An aspartate on a target helix was the most distinctive residue of this site, offering a negative charge close to a nonpolar leucine and alanine. The target was a type I site-specific deoxyribonuclease from Paracoccaceae, possibly just one domain of it, and the binder was a 113-residue nanobody.

Target sequence: MAWTSESDLETWMLARLDGLGYACGHGADISPEMRDPERRNFHDAILRKVFAASVRRLNPDLPDGAVNEVMAQVSDEVFAGDLISENRRLHGLMVRGVPVTYHLRGEERHDRARLIDWSDEANTWQAFNQVDMVGRSARIPDLVVYLNGLPLVVVELKGVEGADIEAAFNQIETYKGDIPNLFRTTVFSVISDGLNARYGTLSAGLDRFMRWRTIDGETIVPETKGLALETLTKGY

Starting nanobody: QVQLQESGGGLVQAGGSLRLSCAASGNDVSSNANGWYRQAPGKEREFVAAIFRAGTTLYADSVKGRFTISRDNAKNTVYLQMNSLKPEDTAVYYCASITLDYWGQGTQVTVSS

Computed backbone of the complex, before any changes:
């Protein structure tokens, strides 16, 4: 049966990601309004419990104080209205690790906490649709892919009718202005009409969005992890 | 090779309840995302509910709070509990293995006023 709406496209993409091992759900599941929420408030883009658990898993010898320092360095906003510089700063931390200082048995220790398992054996990959964000305005991105609780890919889907790739691109640009916190760690954005897809980095204009293989092919979904990890590395 | 068989459809008065079942063979429901879709006469098919491999659920806005998707892995069966039914819920309901793109033949649900 053919897909006929954006809701159907969202569900279809989530099911494909689920089959590939992503933990999938709805943005309401990570809402600040949940009991013991992942996101501290609607401004916050990070899944804080997942991120903390991932930091502990990848750095099992770090004391809690050091883990809290890592959380603060990544979660606290330091950009003064310059999203590109903040994105570069956080990508540097994601690639090289977060510098931490702590005491162990009276000795001062200096380490770099890993945020990503580059062998991709211990990472947590998640995808949620309809992620409700607030910044300059309230916006609801169609689908967000997370790595270890950090937003990594933002996806804007259009139904087959009104397949206007420029409109999807303009929506992503609107999100960057209205909810920039979602893009602090994002590696690339995907725009798609269910048959065709393009992707582009944070600063790319539409003429710089590259063609990806068709969404009906399994290639867009299997390649997302590899492309995201490669893009992070090459950005450094 | 994968087969999905819906059951539990029928005629019910508005405000009533109905439970649909989807018995699967040829694979385990726990290994896939499974869902329910519906199509009313003259309308496009629309998403109703999904359950992912880990048990997380997703619902269309029009059915949230009224419908509940669940599964029983031991019986290899997916369920849709439909409460507070409205005439607008009248449709053929299809069970799907969304991951594998397999569909049942559908079961008619008719809600009378």
């Amino acid at each position: 049966m053919a897909w006929t709406s954006e809701s159907d496209l969202e569900t279809w993409m989530l099911a494909r990601l689920d089959g590939l091992g992503y933990a999938c759900g709805h943005g309401a599941d990570i809402s600040p309004e949940m009991r013991d929420p992942e996101r501290r408030n609607f401004h916050d883009a990070i899944l804080r419990k997942v991120f903390a658990a991932s930091v502990r898993r990848l750095n099992p010898d770090l004391p809690d104080g050091a883990v809290n320092e890592v959380m603060a360095q990544v979660s606290d906003e330091v950009f003064a209205g310059d999203l590109i510089s903040e994105n570069r700063r956080l990508h540097g931390l994601m690639v090289r690790g977060v510098p931490v200082t702590y005491h162990l048995r009276g000795e001062e220790r200096h380490d770099r906490a890993r945020l990503i398992d580059w062998s991709d054996e211990a990472n947590t990959w998640q995808a949620f649709n309809q992620v409700d964000m607030v910044g300059r305005s309230a916006r609801i991105p169609d689908l967000v892919v997370y790595l270890n609780g950090l937003p990594l890919v933002v996806v804007e889907l259009k139904g087959v009718e009104g397949a206007d790739i420029e409109a999807a691109f303009n929506q992503i640009e609107t999100y960057k202005g209205d909810i920039p916190n979602l893009f602090r760690t994002t590696v690339f954005s995907v725009i798609s009409d269910g048959l065709n897809a393009r992707y582009g980095t944070l600063s790319a204009g539409l003429d710089r969005f590259m063609r990806w293989r068709t969404i009906d092919g399994e290639t867009i979904v299997p390649e997302t992890k590899g492309l995201a990890l490669e893009t992070l590395t090459k950005g450094y | 090779q994968v087969q999905l068989q819906e059951s539990g459809g029928g005629l019910v008065q508005a405000g009533g309840s109905l439970r649909l079942s989807c018995a699967a063979s040829g694979n385990d429901v726990s290994s896939n995302a499974n869902g329910w879709y519906r199509q009313a006469p003259g309308k496009e098919r629309e998403f109703v509910a999904a359950i992912f491999r880990a048990g997380t659920t997703l619902y269309a806005d029009s059915v949230k709070g009224r419908f509940t998707i669940s599964r029983d892995n031991a019986k290899n069966t997916v369920y849709l509990q439909m409460n507070s039914l409205k005439p607008e819920d009248t449709a053929v309901y299809y069970c799907a293995s969304i991951t594998l793109d397999y569909w049942g033949q559908g079961t008619q649900v008719t809600v009378s006023s």

All structures and outcomes here were computed, not measured. Numbering runs sequentially along each chain, without an antibody scheme.

That aspartate, Asp18, initially met Phe52 and Arg53 from the nanobody's CDR2 loop. Ala33 in CDR1 and Ile98 in CDR3 rested on target Ala15, while framework residues lay along the target's N-terminal stretch.

## Mutant 1: Ala54Leu

Ala54 in CDR2, which had no consistent contact with the target, became leucine. Compared with the starting design, the mutant was predicted to bind more tightly, and it became the working design.

Leu54 lay against target Ala23. Next door, Arg53 traded its packing on target Asp18 for packing on Gly21, and gained hydrogen bonds to the Gly21 and Tyr22 backbone. A more hydrophobic side chain may have helped seat this part of the loop.

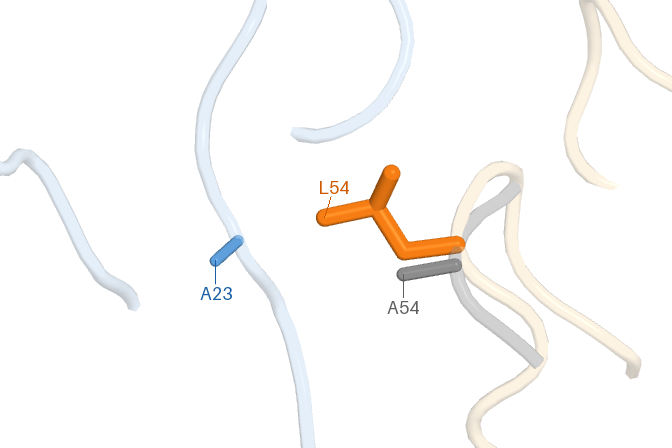
Ala54Leu beside target Ala23, with the old side chain in gray, the new one in orange and the target in blue. Here and below, any dashes link polar atoms that lie close in one sampled model; the text follows the consensus of the predictions, so the two can differ.

## Mutant 2: Thr99Tyr

Tyrosine replaced Thr99 in CDR3, whose backbone hydrogen-bonded to target Arg16. The mutation severely compromised predicted affinity and was dropped.

No reliable binding geometry emerged, so there were no new contacts to inspect. Perhaps the bulky, rigid ring could not be accommodated beside the helix.

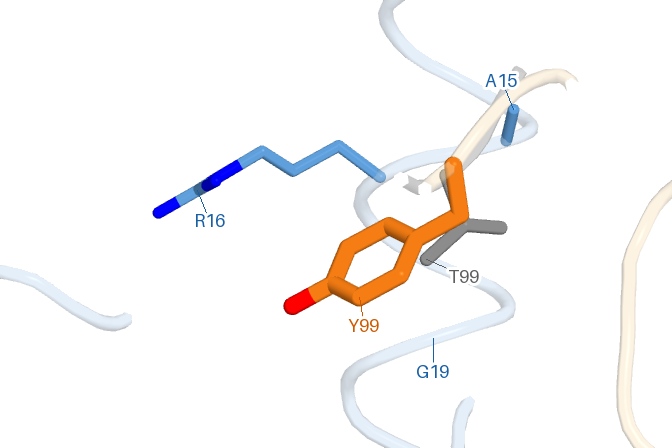
Thr99Tyr with target Ala15, Arg16 and Gly19.

## Mutant 3: Thr99Glu

The same threonine, with its backbone bond to target Arg16, was changed to glutamate. Modelled binding was about as strong as in the working design, which kept threonine.

Glu99 leaned on target Ala15 and Arg16 without that hydrogen bond, and binder Arg53 regained its packing against Asp18. The gains and the loss may have roughly cancelled.

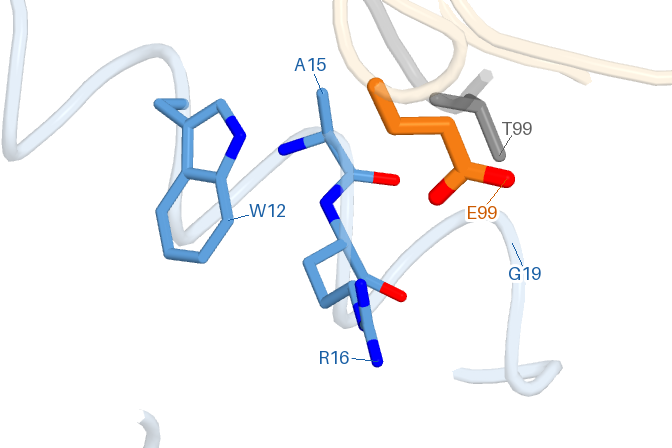
Thr99Glu with target Trp12, Ala15, Arg16 and Gly19.

## Mutant 4: Arg53Lys

Lysine replaced Arg53 in CDR2. The arginine had formed a salt bridge with target Asp18, rested on Gly21 and hydrogen-bonded to the backbone of Asp18, Gly21 and Tyr22. Against the working design, the mutant was predicted to bind far more weakly, so arginine stayed.

The complex could not be modelled with confidence. Lysine preserved the charge, so the likely loss was the flat guanidinium group, which can donate hydrogen bonds across a wider span than an amine.

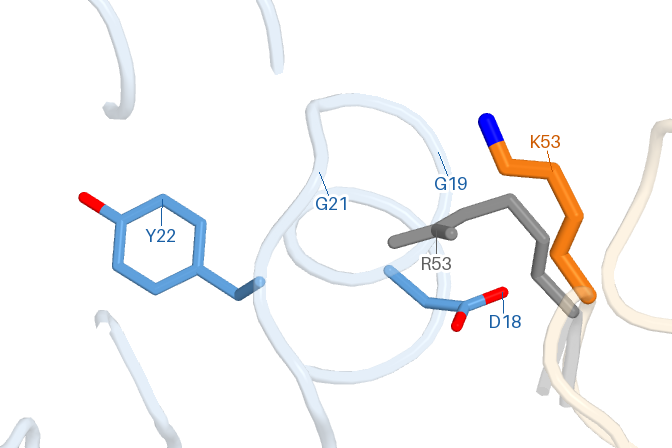
Arg53Lys with target Asp18, Gly19, Gly21 and Tyr22.

## Mutant 5: Phe52Ile

Phe52 in CDR2, nestled against target Leu14, Ala15, Asp18 and Cys24, became isoleucine. This mutation sharply reduced computed affinity and was discarded.

The nanobody's placement was too uncertain to assign contacts. The ring had bridged the target's helix and adjacent strand, and a shorter, branched side chain probably could not fill that space.

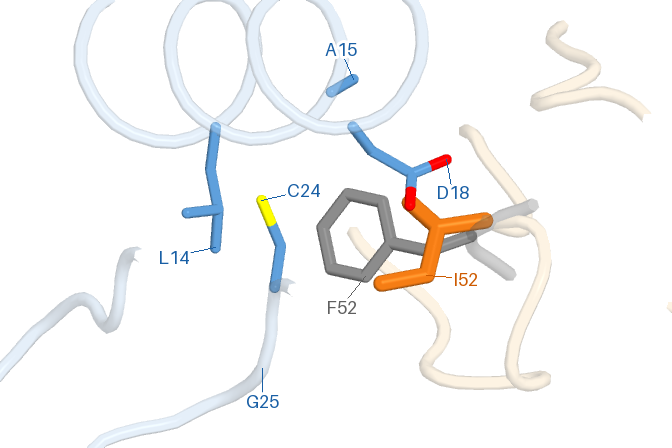
Phe52Ile among target Leu14, Ala15, Asp18, Cys24 and Gly25.

## Mutant 6: Leu54Val

Leu54, the CDR2 residue touching target Ala23, was shortened to valine. In this mutant, the predicted association was about as strong as in the working design, and leucine was retained.

Val54 made no persistent contact, although binder Arg53 again packed against target Asp18. Touching Ala23 therefore seemed dispensable, and hydrophobic character may have mattered more than reach.

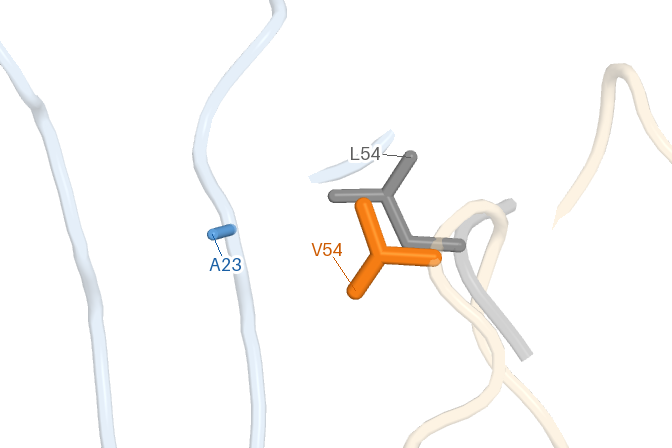
Leu54Val beside target Ala23.

## Mutant 7: Arg53Asn

Asparagine took the place of Arg53, the CDR2 partner of target Asp18 and of the backbone at Gly21 and Tyr22. Relative to the working design, the mutant was expected to bind much more weakly and was set aside.

It gave no trustworthy model of the complex. Being short and neutral, asparagine could not form the salt bridge and presumably could not reach across to the target's loop either.

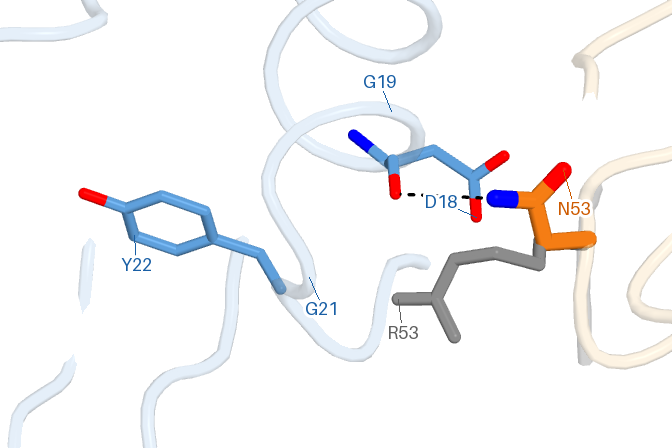
Arg53Asn with target Asp18, Gly19, Gly21 and Tyr22.

## Mutant 8: Leu58Ile

Leu58 in CDR2, which sat against target Thr11 and His26, became its isomer isoleucine. The mutation improved predicted affinity and joined Leu54 in the working design.

Ile58 touched the same residues, so the contacts did not explain the gain. Branching nearer the backbone might have improved the fit or steadied an extended conformation.

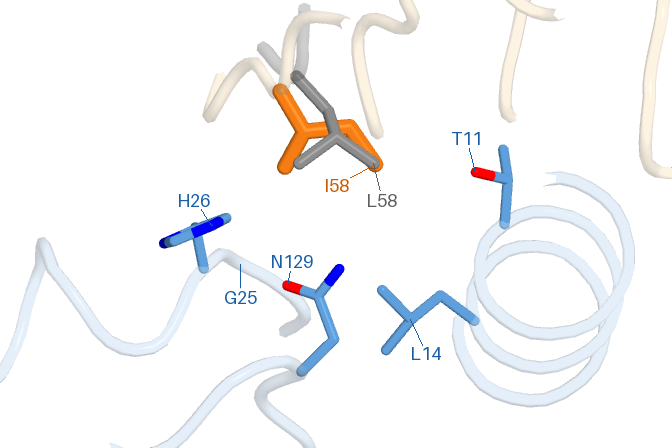
Leu58Ile with target Thr11, Leu14, Gly25, His26 and Asn129.

## Mutant 9: Thr99Glu alongside Ile58

Glutamate again replaced CDR3 Thr99, whose backbone still bonded to target Arg16 in the updated working design. Computed binding strength was essentially unchanged, and the mutation was not kept.

This time Glu99 formed a salt bridge with target Arg16, besides lying against it and Ala15. The ion pair may only have repaid the lost backbone bond and the cost of stripping water from the charges.

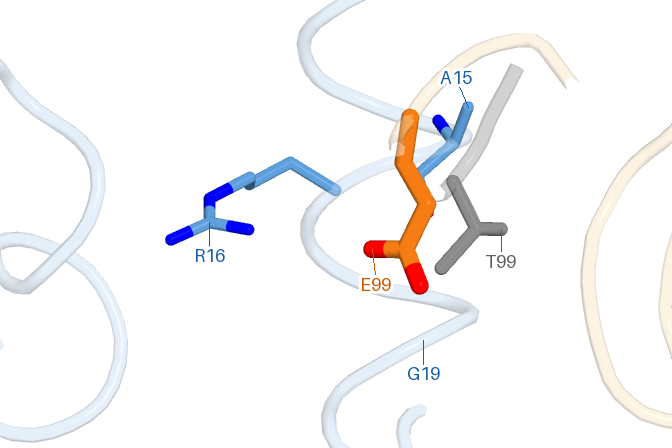
Thr99Glu with target Ala15, Arg16 and Gly19.

## Mutant 10: Thr56Ser

Thr56 in CDR2, hydrogen-bonded to the backbone of target Cys24, became serine. The mutant was predicted to bind more tightly than the working design, so Ser56 was carried forward with Leu54 and Ile58.

Serine made the same hydrogen bond, leaving no obvious explanation in the contacts. Removing the methyl group possibly let the hydroxyl approach the strand more comfortably.

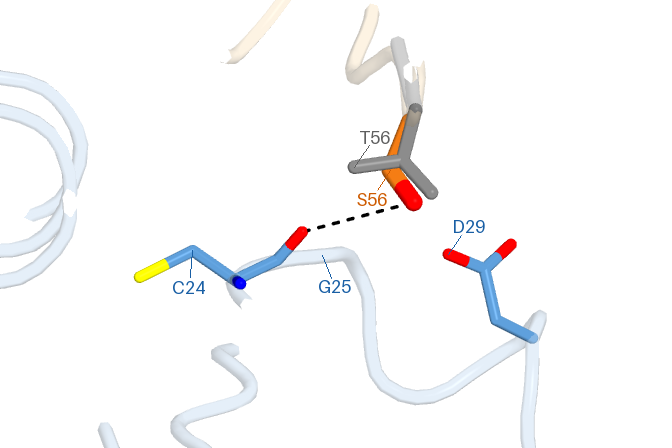
Thr56Ser with target Cys24, Gly25 and Asp29.

## Mutant 11: Asp28Pro

Proline replaced Asp28, a CDR1 residue with no lasting target contact. The mutation left modelled affinity about the same, and aspartate stayed.

Pro28 did not engage the target either. The position was probably too remote for a lost charge or a stiffer backbone to matter.

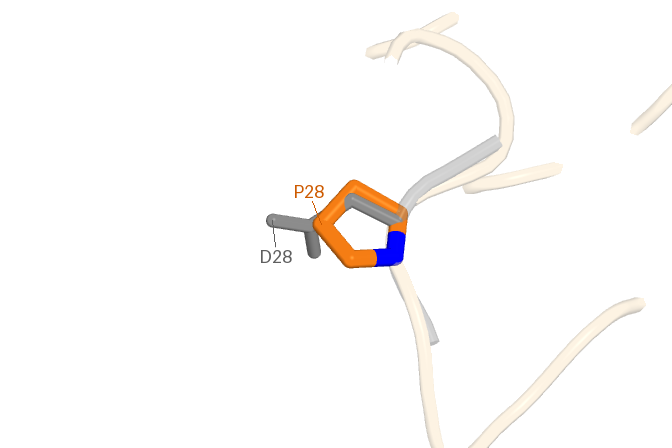
Asp28Pro, with no target residue near enough to be drawn.

## Mutant 12: Asp101Gly

Asp101 in CDR3, which rested on target Met1, was reduced to glycine. In this mutant, binding was predicted to be about as strong as in the working design, which remained unchanged.

The Met1 contact disappeared, as did the backbone hydrogen bonds from binder Ile98 and Thr99 to target Arg16. These interactions apparently contributed little on balance.

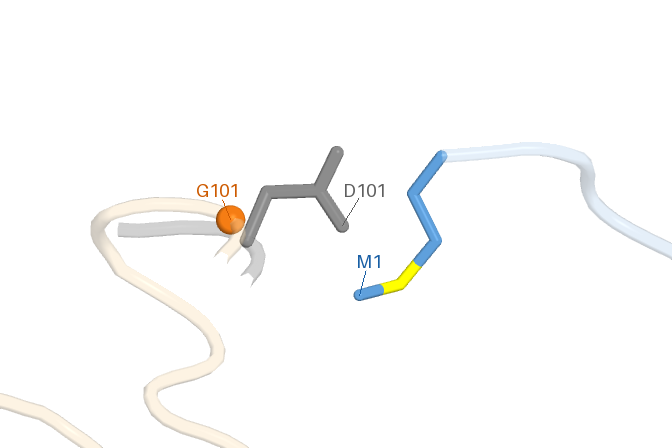
Asp101Gly beside target Met1.

## Mutant 13: Leu54Ser

Serine replaced Leu54, which lay against target Ala23 from CDR2. Compared with the working design, the mutant was computed to bind far more weakly and was rejected.

Ser54 only grazed target Cys24, and binder Arg53 lost both its packing on Gly21 and its bond to the Tyr22 backbone. Considered with alanine, valine and leucine, this suggested that nonpolar bulk here supported the neighbouring arginine, whereas a small polar group unsettled it.

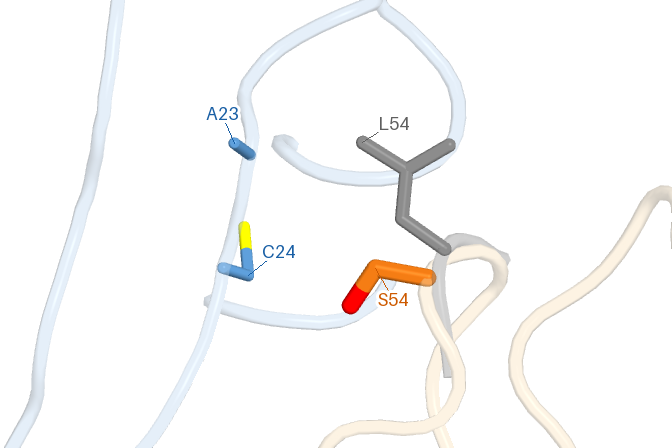
Leu54Ser with target Ala23 and Cys24.

## Mutant 14: Phe52Leu

Phe52 in CDR2, now contacting target Leu14, Asp18, Cys24 and Gly25, became leucine. The mutation greatly lowered predicted affinity, so phenylalanine remained.

Leu52 touched target Ala15, Asp18 and Cys24 but missed Leu14 and Gly25, and binder Ile58 came away from target His26. With isoleucine also faring badly, the site seemed to need the ring's breadth as well as its hydrophobicity.

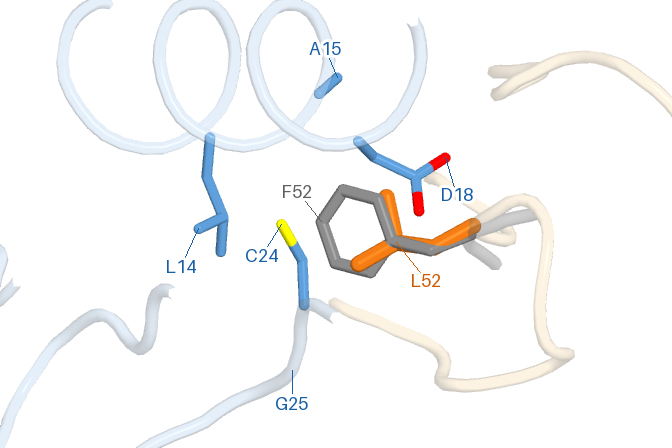
Phe52Leu among target Leu14, Ala15, Asp18, Cys24 and Gly25.

## Mutant 15: Ala33Ser

Ala33 in CDR1, seated on target Ala15, became serine. Modelled binding was weaker than in the working design, and alanine was kept.

Ser33 still touched target Ala15 and added a hydrogen bond to Asp18, while binder Ile98 and Thr99 lost their backbone bonds to Arg16. Asp101Gly had shed those same bonds without penalty, so a likelier cause was the cost of burying a hydroxyl in a snug, nonpolar contact.

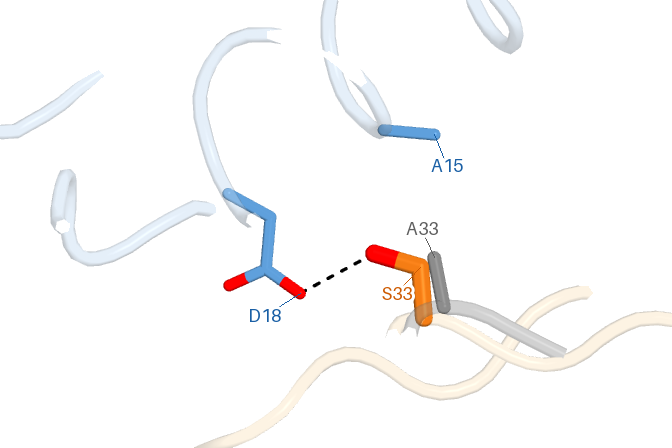
Ala33Ser with target Ala15 and Asp18.

## The final design and what the target favored

The best design was mutant 10, carrying Ala54Leu, Thr56Ser and Leu58Ile, all in CDR2. It was predicted to bind far better than the starting nanobody, with a confidently modelled interface.

Final sequence: QVQLQESGGGLVQAGGSLRLSCAASGNDVSSNANGWYRQAPGKEREFVAAIFRLGSTIYADSVKGRFTISRDNAKNTVYLQMNSLKPEDTAVYYCASITLDYWGQGTQVTVSS

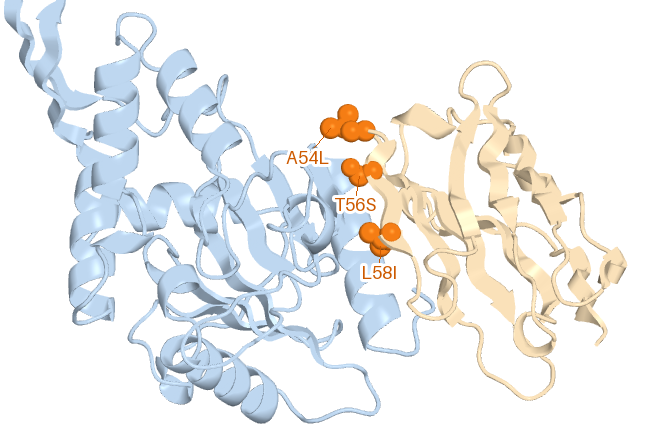
The whole final complex, with the target in pale blue, the nanobody in pale orange and the side chains changed from the start as orange spheres.

The predictions favored a binder whose CDR2 spanned the target's helix and adjacent strand. At its centre were an aromatic ring at position 52, between target Leu14 and Cys24, and an arginine at 53, pairing with target Asp18 and bonding to the backbone beyond it. Around these, the preferred residues were leucine or valine at 54, serine at 56 facing the target's Cys24 backbone, isoleucine at 58 against target Thr11 and His26, and a small nonpolar alanine at 33.

The predictions argued against isoleucine or leucine at binder position 52, lysine or asparagine at 53, serine at 33 or 54, and tyrosine at 99. They were indifferent to the mutations tried at 28 and 101. An added salt bridge or hydrogen bond did not in itself improve modelled binding, and the gains came from modest changes of shape near Phe52 and Arg53.